Nanobody design against an Actinomycetes OB domain-containing protein

The site on this OB domain-containing protein from Actinomycetes poses a mixed chemical problem. Exposed aromatic and aliphatic side chains lie among acidic residues, arginines and open backbone groups, so a binder must cover greasy surface without stranding a charge. The binder here is a 117-residue nanobody. Every structure and outcome below is computed rather than measured, so effects on binding, however plausible, remain predictions.

Target sequence: MTDDDATTPLPLVRVREVLDGDVPDGTHVVAHGTLEDVTVKTNQQTGQWAMGRLVDGNDSIDFWMFPRAFARTGRSCVETAGPIAATACVSGPPERTALIINSIERIEPHP

Starting nanobody: EVQLVESGGGLVQPGGSLRLSCAASGGTFSDGIMGWFRQAPGKEREFVAAIDVYDGDPAYADSVKGRFTISADNSKNTAYLQMNSLKPEDTAVYYCAKVYGFTGADWGQGTLVTVSS

Residues are numbered sequentially along each chain, not by an antibody scheme. Substitutions are always in the nanobody. Each design is built on and compared with the template, the best design up to that point.

1. Ile33 to Val, in CDR1, ranks far worse. Ile33 sits against a hydrophobic patch formed by the target's Trp64, Phe66 and Ile100, whereas the Val design cannot be placed reliably on the target. Valine is only one carbon smaller, which suggests that the patch needs closely fitted packing.

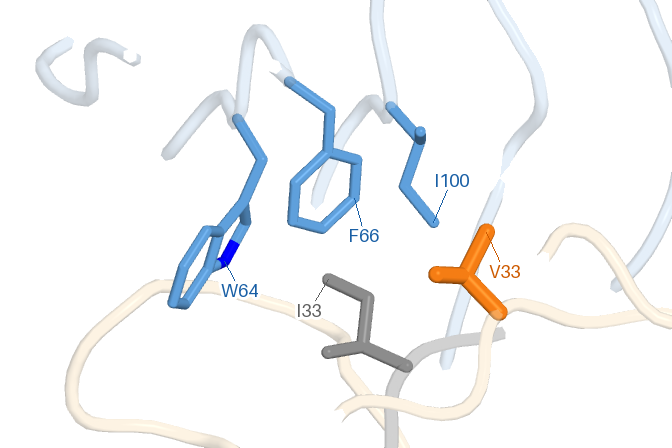
Ile33 to Val beside target Trp64, Phe66 and Ile100, with the old side chain gray, the new one orange and target residues blue. Only one of the repeated predictions is pictured each time, with dashes for its possible hydrogen bonds; the text counts only contacts that most of the models share.

2. Ile51 to Asp, in CDR2, also ranks far worse. Ile51 only grazes target Phe66, yet the Asp design has no dependable binding mode. So slight a contact does not explain the result. This position usually faces a nanobody's core, where a charge could unsettle the loop.

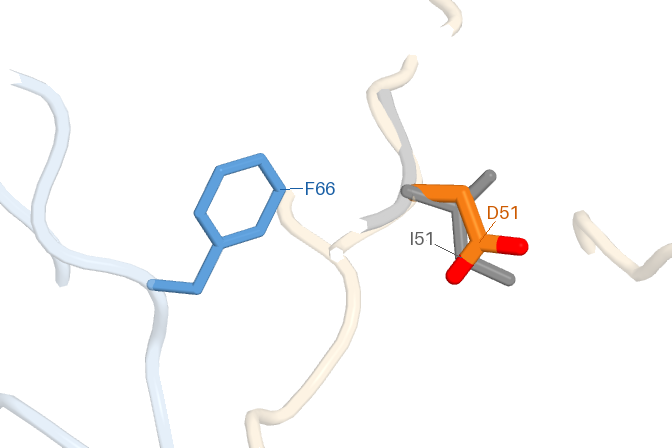
Ile51 to Asp, laid onto the template's pose, near target Phe66.

3. With Asp31 to His, in CDR1, the design ranks better. Asp31 just brushes target Gly26. The histidine hydrogen-bonds to target Asp25 and the Gly26 backbone, and rests against both residues and Cys89. A ring that donates hydrogen bonds probably suits this acidic spot better than another carboxylate. His31 enters the template.

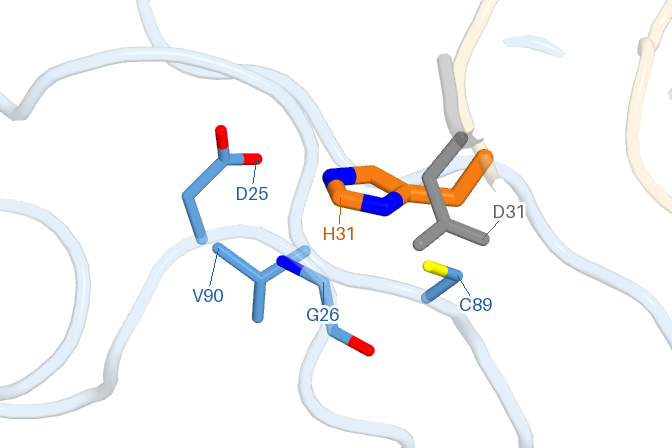
Asp31 to His with target Asp25, Gly26, Cys89 and Val90.

4. Tyr100 to Glu, in CDR3, ranks far worse. The tyrosine lies across target Gly92, Pro93 and Arg96, while its backbone hydrogen-bonds to target Trp64. With glutamate, no credible complex emerges. The chance of pairing with Arg96 apparently cannot replace a broad, flat ring.

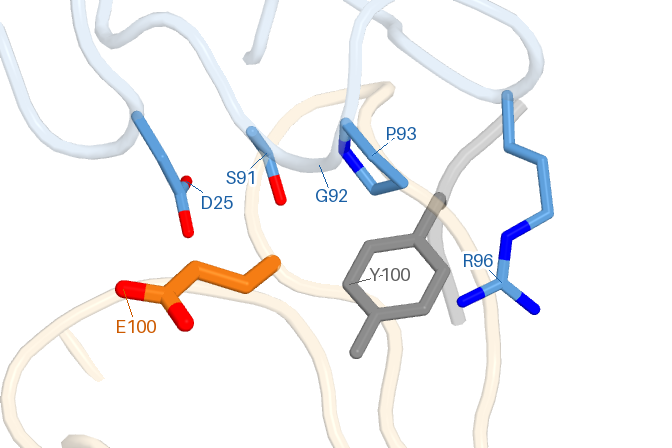
Tyr100 to Glu, laid onto the template's pose, with target Ser91, Gly92, Pro93 and Arg96.

5. Asp55 to Arg, a charge reversal in CDR2, ranks better. The salt bridge to target Arg68 goes, but the backbone hydrogen bond to it stays, and Arg55 reaches target Asn102 to hydrogen-bond and pack there. The nanobody's Gly56 and Asp57 gain hydrogen bonds to target Arg68 and Ala69 respectively, and its Asp52 meets target Ile100. These gains seem to outweigh the lost bridge, the nearby positive charge of target Arg72 and a lost contact between framework Tyr60 and target Asn43. Arg55 is carried forward.

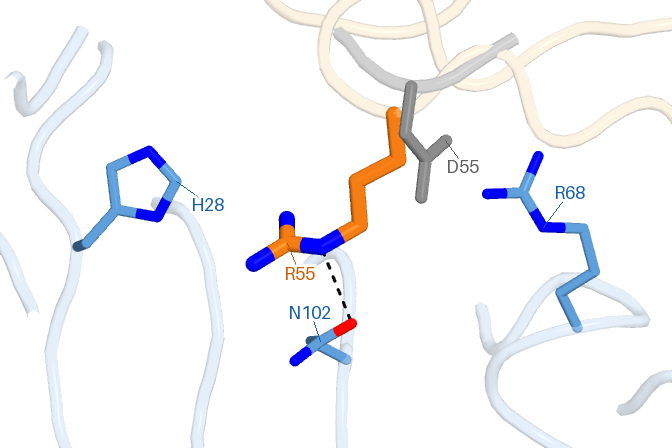
Asp55 to Arg with target His28, Arg68 and Asn102.

6. Gly104 to Ser, in CDR3, leaves the ranking about the same. Serine turns a faint contact with target Arg96 into a hydrogen bond, while the nanobody's Asp52 parts from target Ile100. The new bond brings no evident net benefit, and the template keeps Gly104.

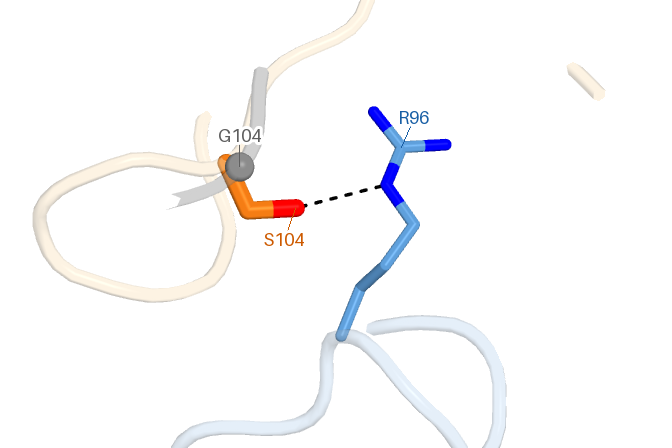
Gly104 to Ser beside target Arg96.

7. The design with Gly101 to Glu, in CDR3, ranks far worse. Gly101 makes a backbone-to-backbone hydrogen bond with target Arg96. Glutamate loses it and presses against target Asp62, so repulsion between the acids is a likely cause. In CDR2, Gly56 also loses its bond to target Arg68, and Asp52 its contact with target Ile100.

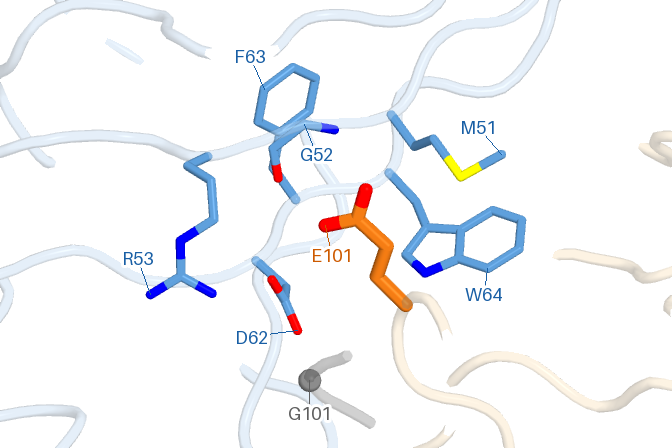
Gly101 to Glu, with the template laid onto the new pose, near target Arg53, Asp62 and Trp64.

8. Gly56 to Ala in CDR2, with Gly101 to Thr and Phe102 to Arg in CDR3, ranks better. Ala56 preserves the backbone bond to target Arg68. Thr101 trades glycine's backbone bond for packing against target Asp62 and Arg96, without bringing a negative charge. Arg102 retains phenylalanine's contacts with target Met51, Gly52, Asp62 and Trp64, and adds salt bridges to Asp37 and Asp62, despite the target's Arg53 nearby. Those bridges are an attractive explanation, but no substitution is tested alone. All three join the template.

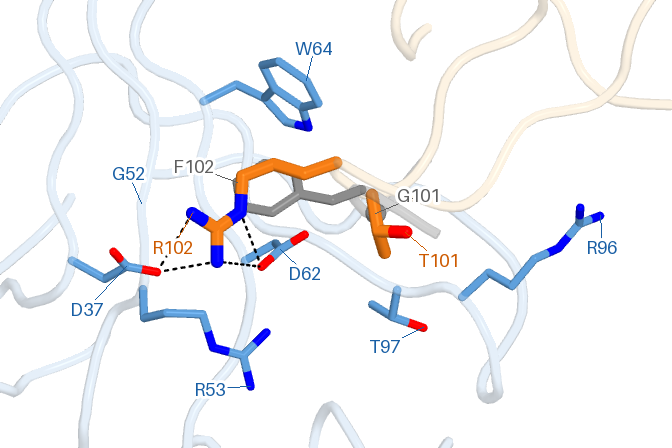
Phe102 to Arg and Gly101 to Thr with target Asp37, Arg53, Asp62, Trp64 and Arg96.

9. Tyr54 to Ala, in CDR2, makes little difference to the ranking. The tyrosine leans on target His28, while alanine makes no lasting contact with the target. That ring contact therefore appears dispensable, although Tyr54 stays in the template.

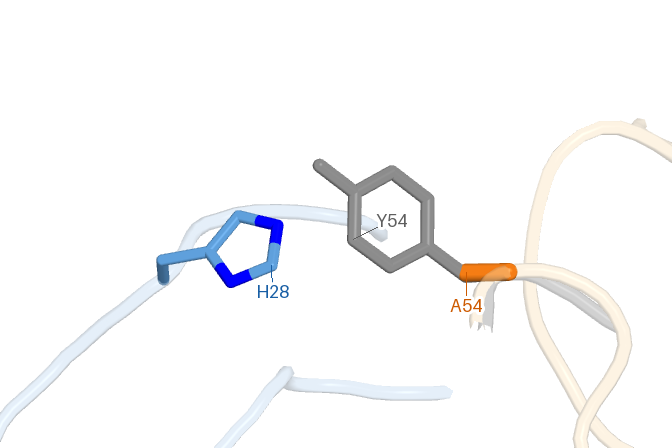
Tyr54 to Ala beside target His28.

10. Combining Pro58 to Tyr in CDR2 with Ala105 to Glu and Asp106 to Arg in CDR3 ranks far worse. Tyr58, like the proline, only skims target Thr46, Phe66 and Pro67. Glu105 loses alanine's backbone bond to target Arg96, and Arg106 gives up aspartate's salt bridge to the same residue. The nanobody's Arg102 also loses its bridge to target Asp37. A loosened CDR3 is a plausible cause, though the blame cannot be divided.

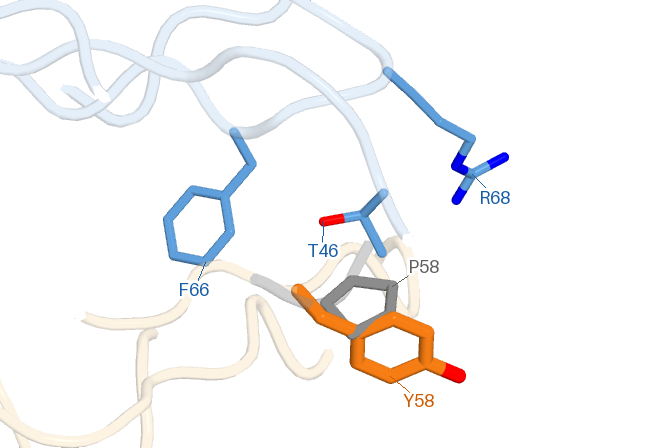
Pro58 to Tyr with target Thr46, Phe66 and Arg68.

11. Ala56 to Gly, Asp57 to Thr and Ala105 to Glu together rank far worse. In the template, Asp57 lies against target Phe66, Pro67 and Arg68 and hydrogen-bonds to the backbone of Arg68 and Ala69, while the backbones of Ala56 and Ala105 bond to target Arg68 and Arg96 respectively. The variant finds no convincing placement. Earlier templates accommodate Gly56, so suspicion falls on Thr57, which lacks a carboxylate to accept those bonds, and on Glu105, shared with design 10.

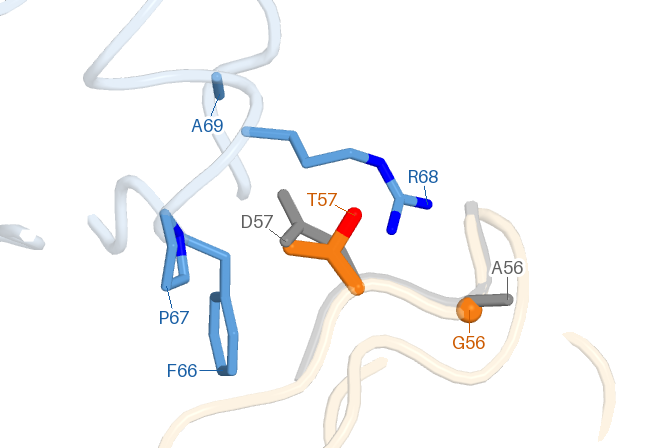
Asp57 to Thr and Ala56 to Gly, laid onto the template's pose, with target Phe66, Pro67, Arg68 and Ala69.

12. Gly32 to Trp, in CDR1, ranks worse. Glycine lies at the fringe of target Ser91 and Ile100, whereas tryptophan only brushes target Asp25. The neighboring His31 loses its hydrogen bond and packing with Asp25, so the bulky ring probably disturbs a useful contact while offering little of its own.

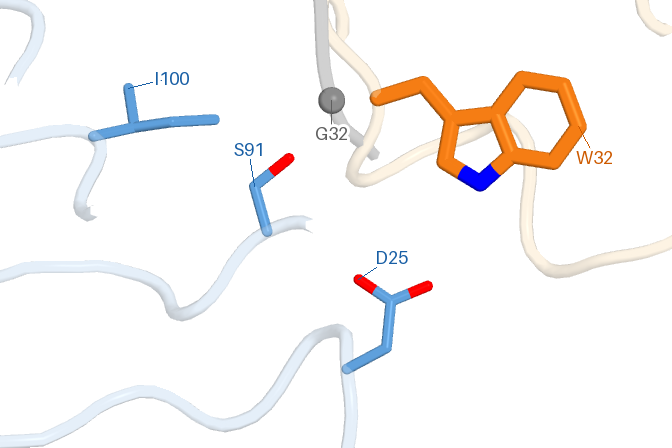
Gly32 to Trp with target Asp25, Ser91 and Ile100.

13. For Val99 to Ile, in CDR3, the ranking is essentially unchanged. Both side chains rest on target Trp64, and the extra carbon seems to be tolerated without adding anything. Val99 is retained.

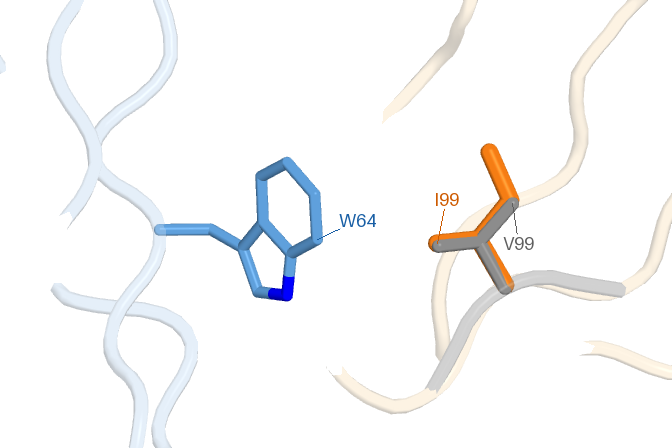
Val99 to Ile beside target Trp64.

14. A design carrying Tyr54 to Lys, Tyr100 to Ser and Ala105 to Arg ranks worse. Lys54 hydrogen-bonds to target His28 in place of ring packing, and Arg105 maintains the backbone bond to target Arg96. Ser100 still holds target Trp64 through its backbone and touches Arg96, but leaves Gly92 and Pro93. The nanobody's Arg102 also slips off target Gly52. Losing the Tyr100 ring is the likeliest cause, although it is not isolated here.

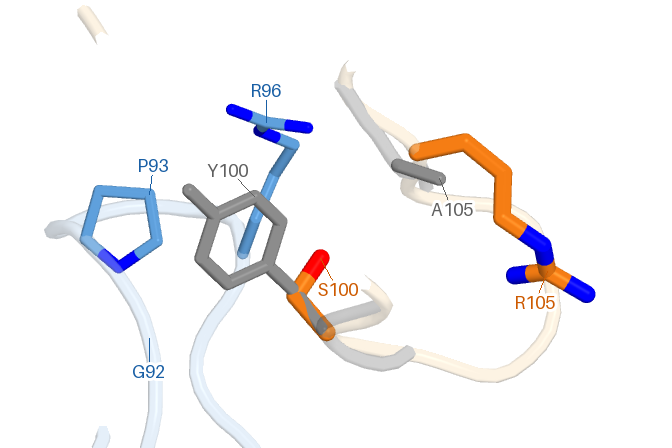
Tyr100 to Ser and Ala105 to Arg with target Gly92, Pro93 and Arg96.

15. Tyr100 to Val, on its own, ranks far worse. Valine keeps the backbone bond to target Trp64 and contacts Arg96 and Thr97, but no longer covers Gly92 and Pro93. Alongside the Glu and Ser designs, this suggests that the ring's size and shape matter, and that hydrophobicity alone is insufficient.

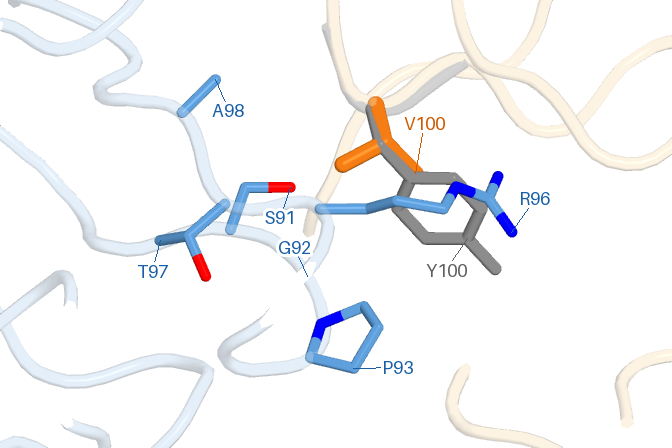
Tyr100 to Val with target Gly92, Pro93, Arg96 and Thr97.

16. Tyr54 to Leu ranks about level with the template. Leucine makes only a glancing contact with target His28, and the nanobody's Arg55 comes near target Arg72 again. As with alanine, the tyrosine's packing seems hardly missed. The substitution is not kept.

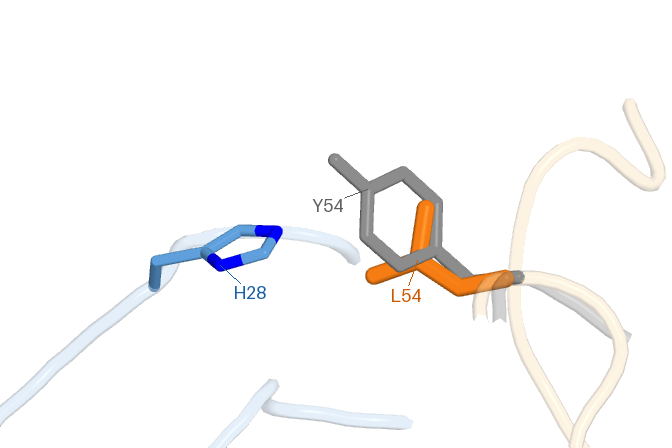
Tyr54 to Leu beside target His28.

17. Asp52 to Glu, in CDR2, ranks about the same. The longer side chain keeps the contact with target Phe66 and extends to target Ile100, while the nanobody's Arg55 again approaches target Arg72. Either acid appears to fit, and Asp52 remains.

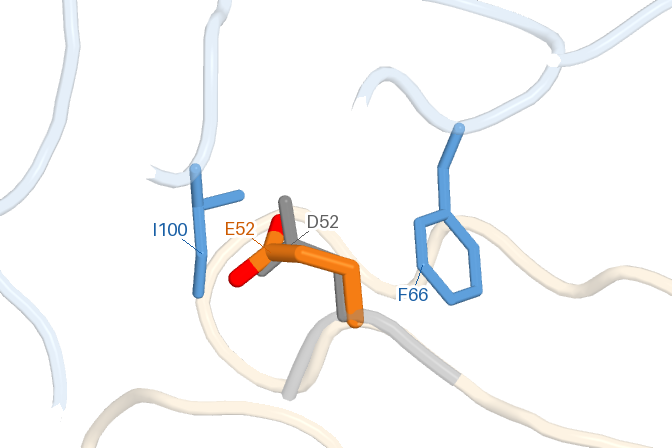
Asp52 to Glu with target Phe66 and Ile100.

The best design overall is design 8, which ranks far better than the start and has a confidently predicted interface. It carries Asp31 to His, Asp55 to Arg, Gly56 to Ala, Gly101 to Thr and Phe102 to Arg.

Final nanobody: EVQLVESGGGLVQPGGSLRLSCAASGGTFSHGIMGWFRQAPGKEREFVAAIDVYRADPAYADSVKGRFTISADNSKNTAYLQMNSLKPEDTAVYYCAKVYTRTGADWGQGTLVTVSS

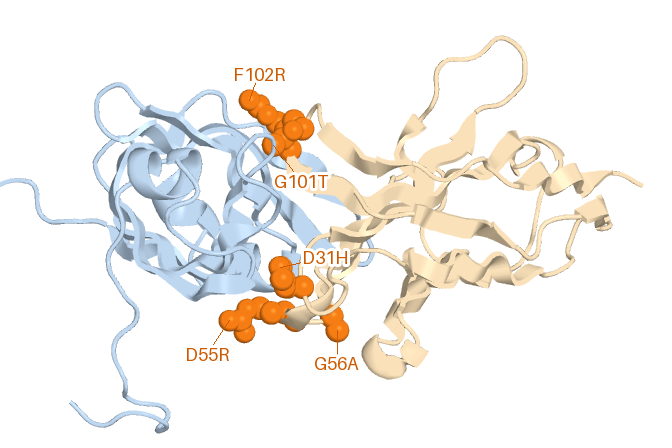
The final complex, with the target pale blue, the nanobody pale orange and side chains that differ from the start as orange spheres.

The predictions favor a nanobody with close-fitting nonpolar anchors: Ile33 on the target's Trp64, Phe66 and Ile100, and the Tyr100 ring over the target's Gly92, Pro93 and Arg96. Around them, they favor hydrogen-bond donors, with His31 facing target Asp25 and Arg55 reaching target Asn102. Neutral Thr101 and positive Arg102 appear to suit the target's Asp37 and Asp62, though they are supported only as a set with Ala56. The nanobody's Asp57, bonded to the target backbone at Arg68 and Ala69, and Asp106, paired with target Arg96, look worth keeping, although neither is changed alone.

The modelled interface tolerates Glu52, Ala or Leu at 54, Ile99 and Ser104 without clear gain. The predictions argue against shortening Ile33, removing the ring at 100, placing a bulky residue at 32, or introducing an acid at 51 or 101.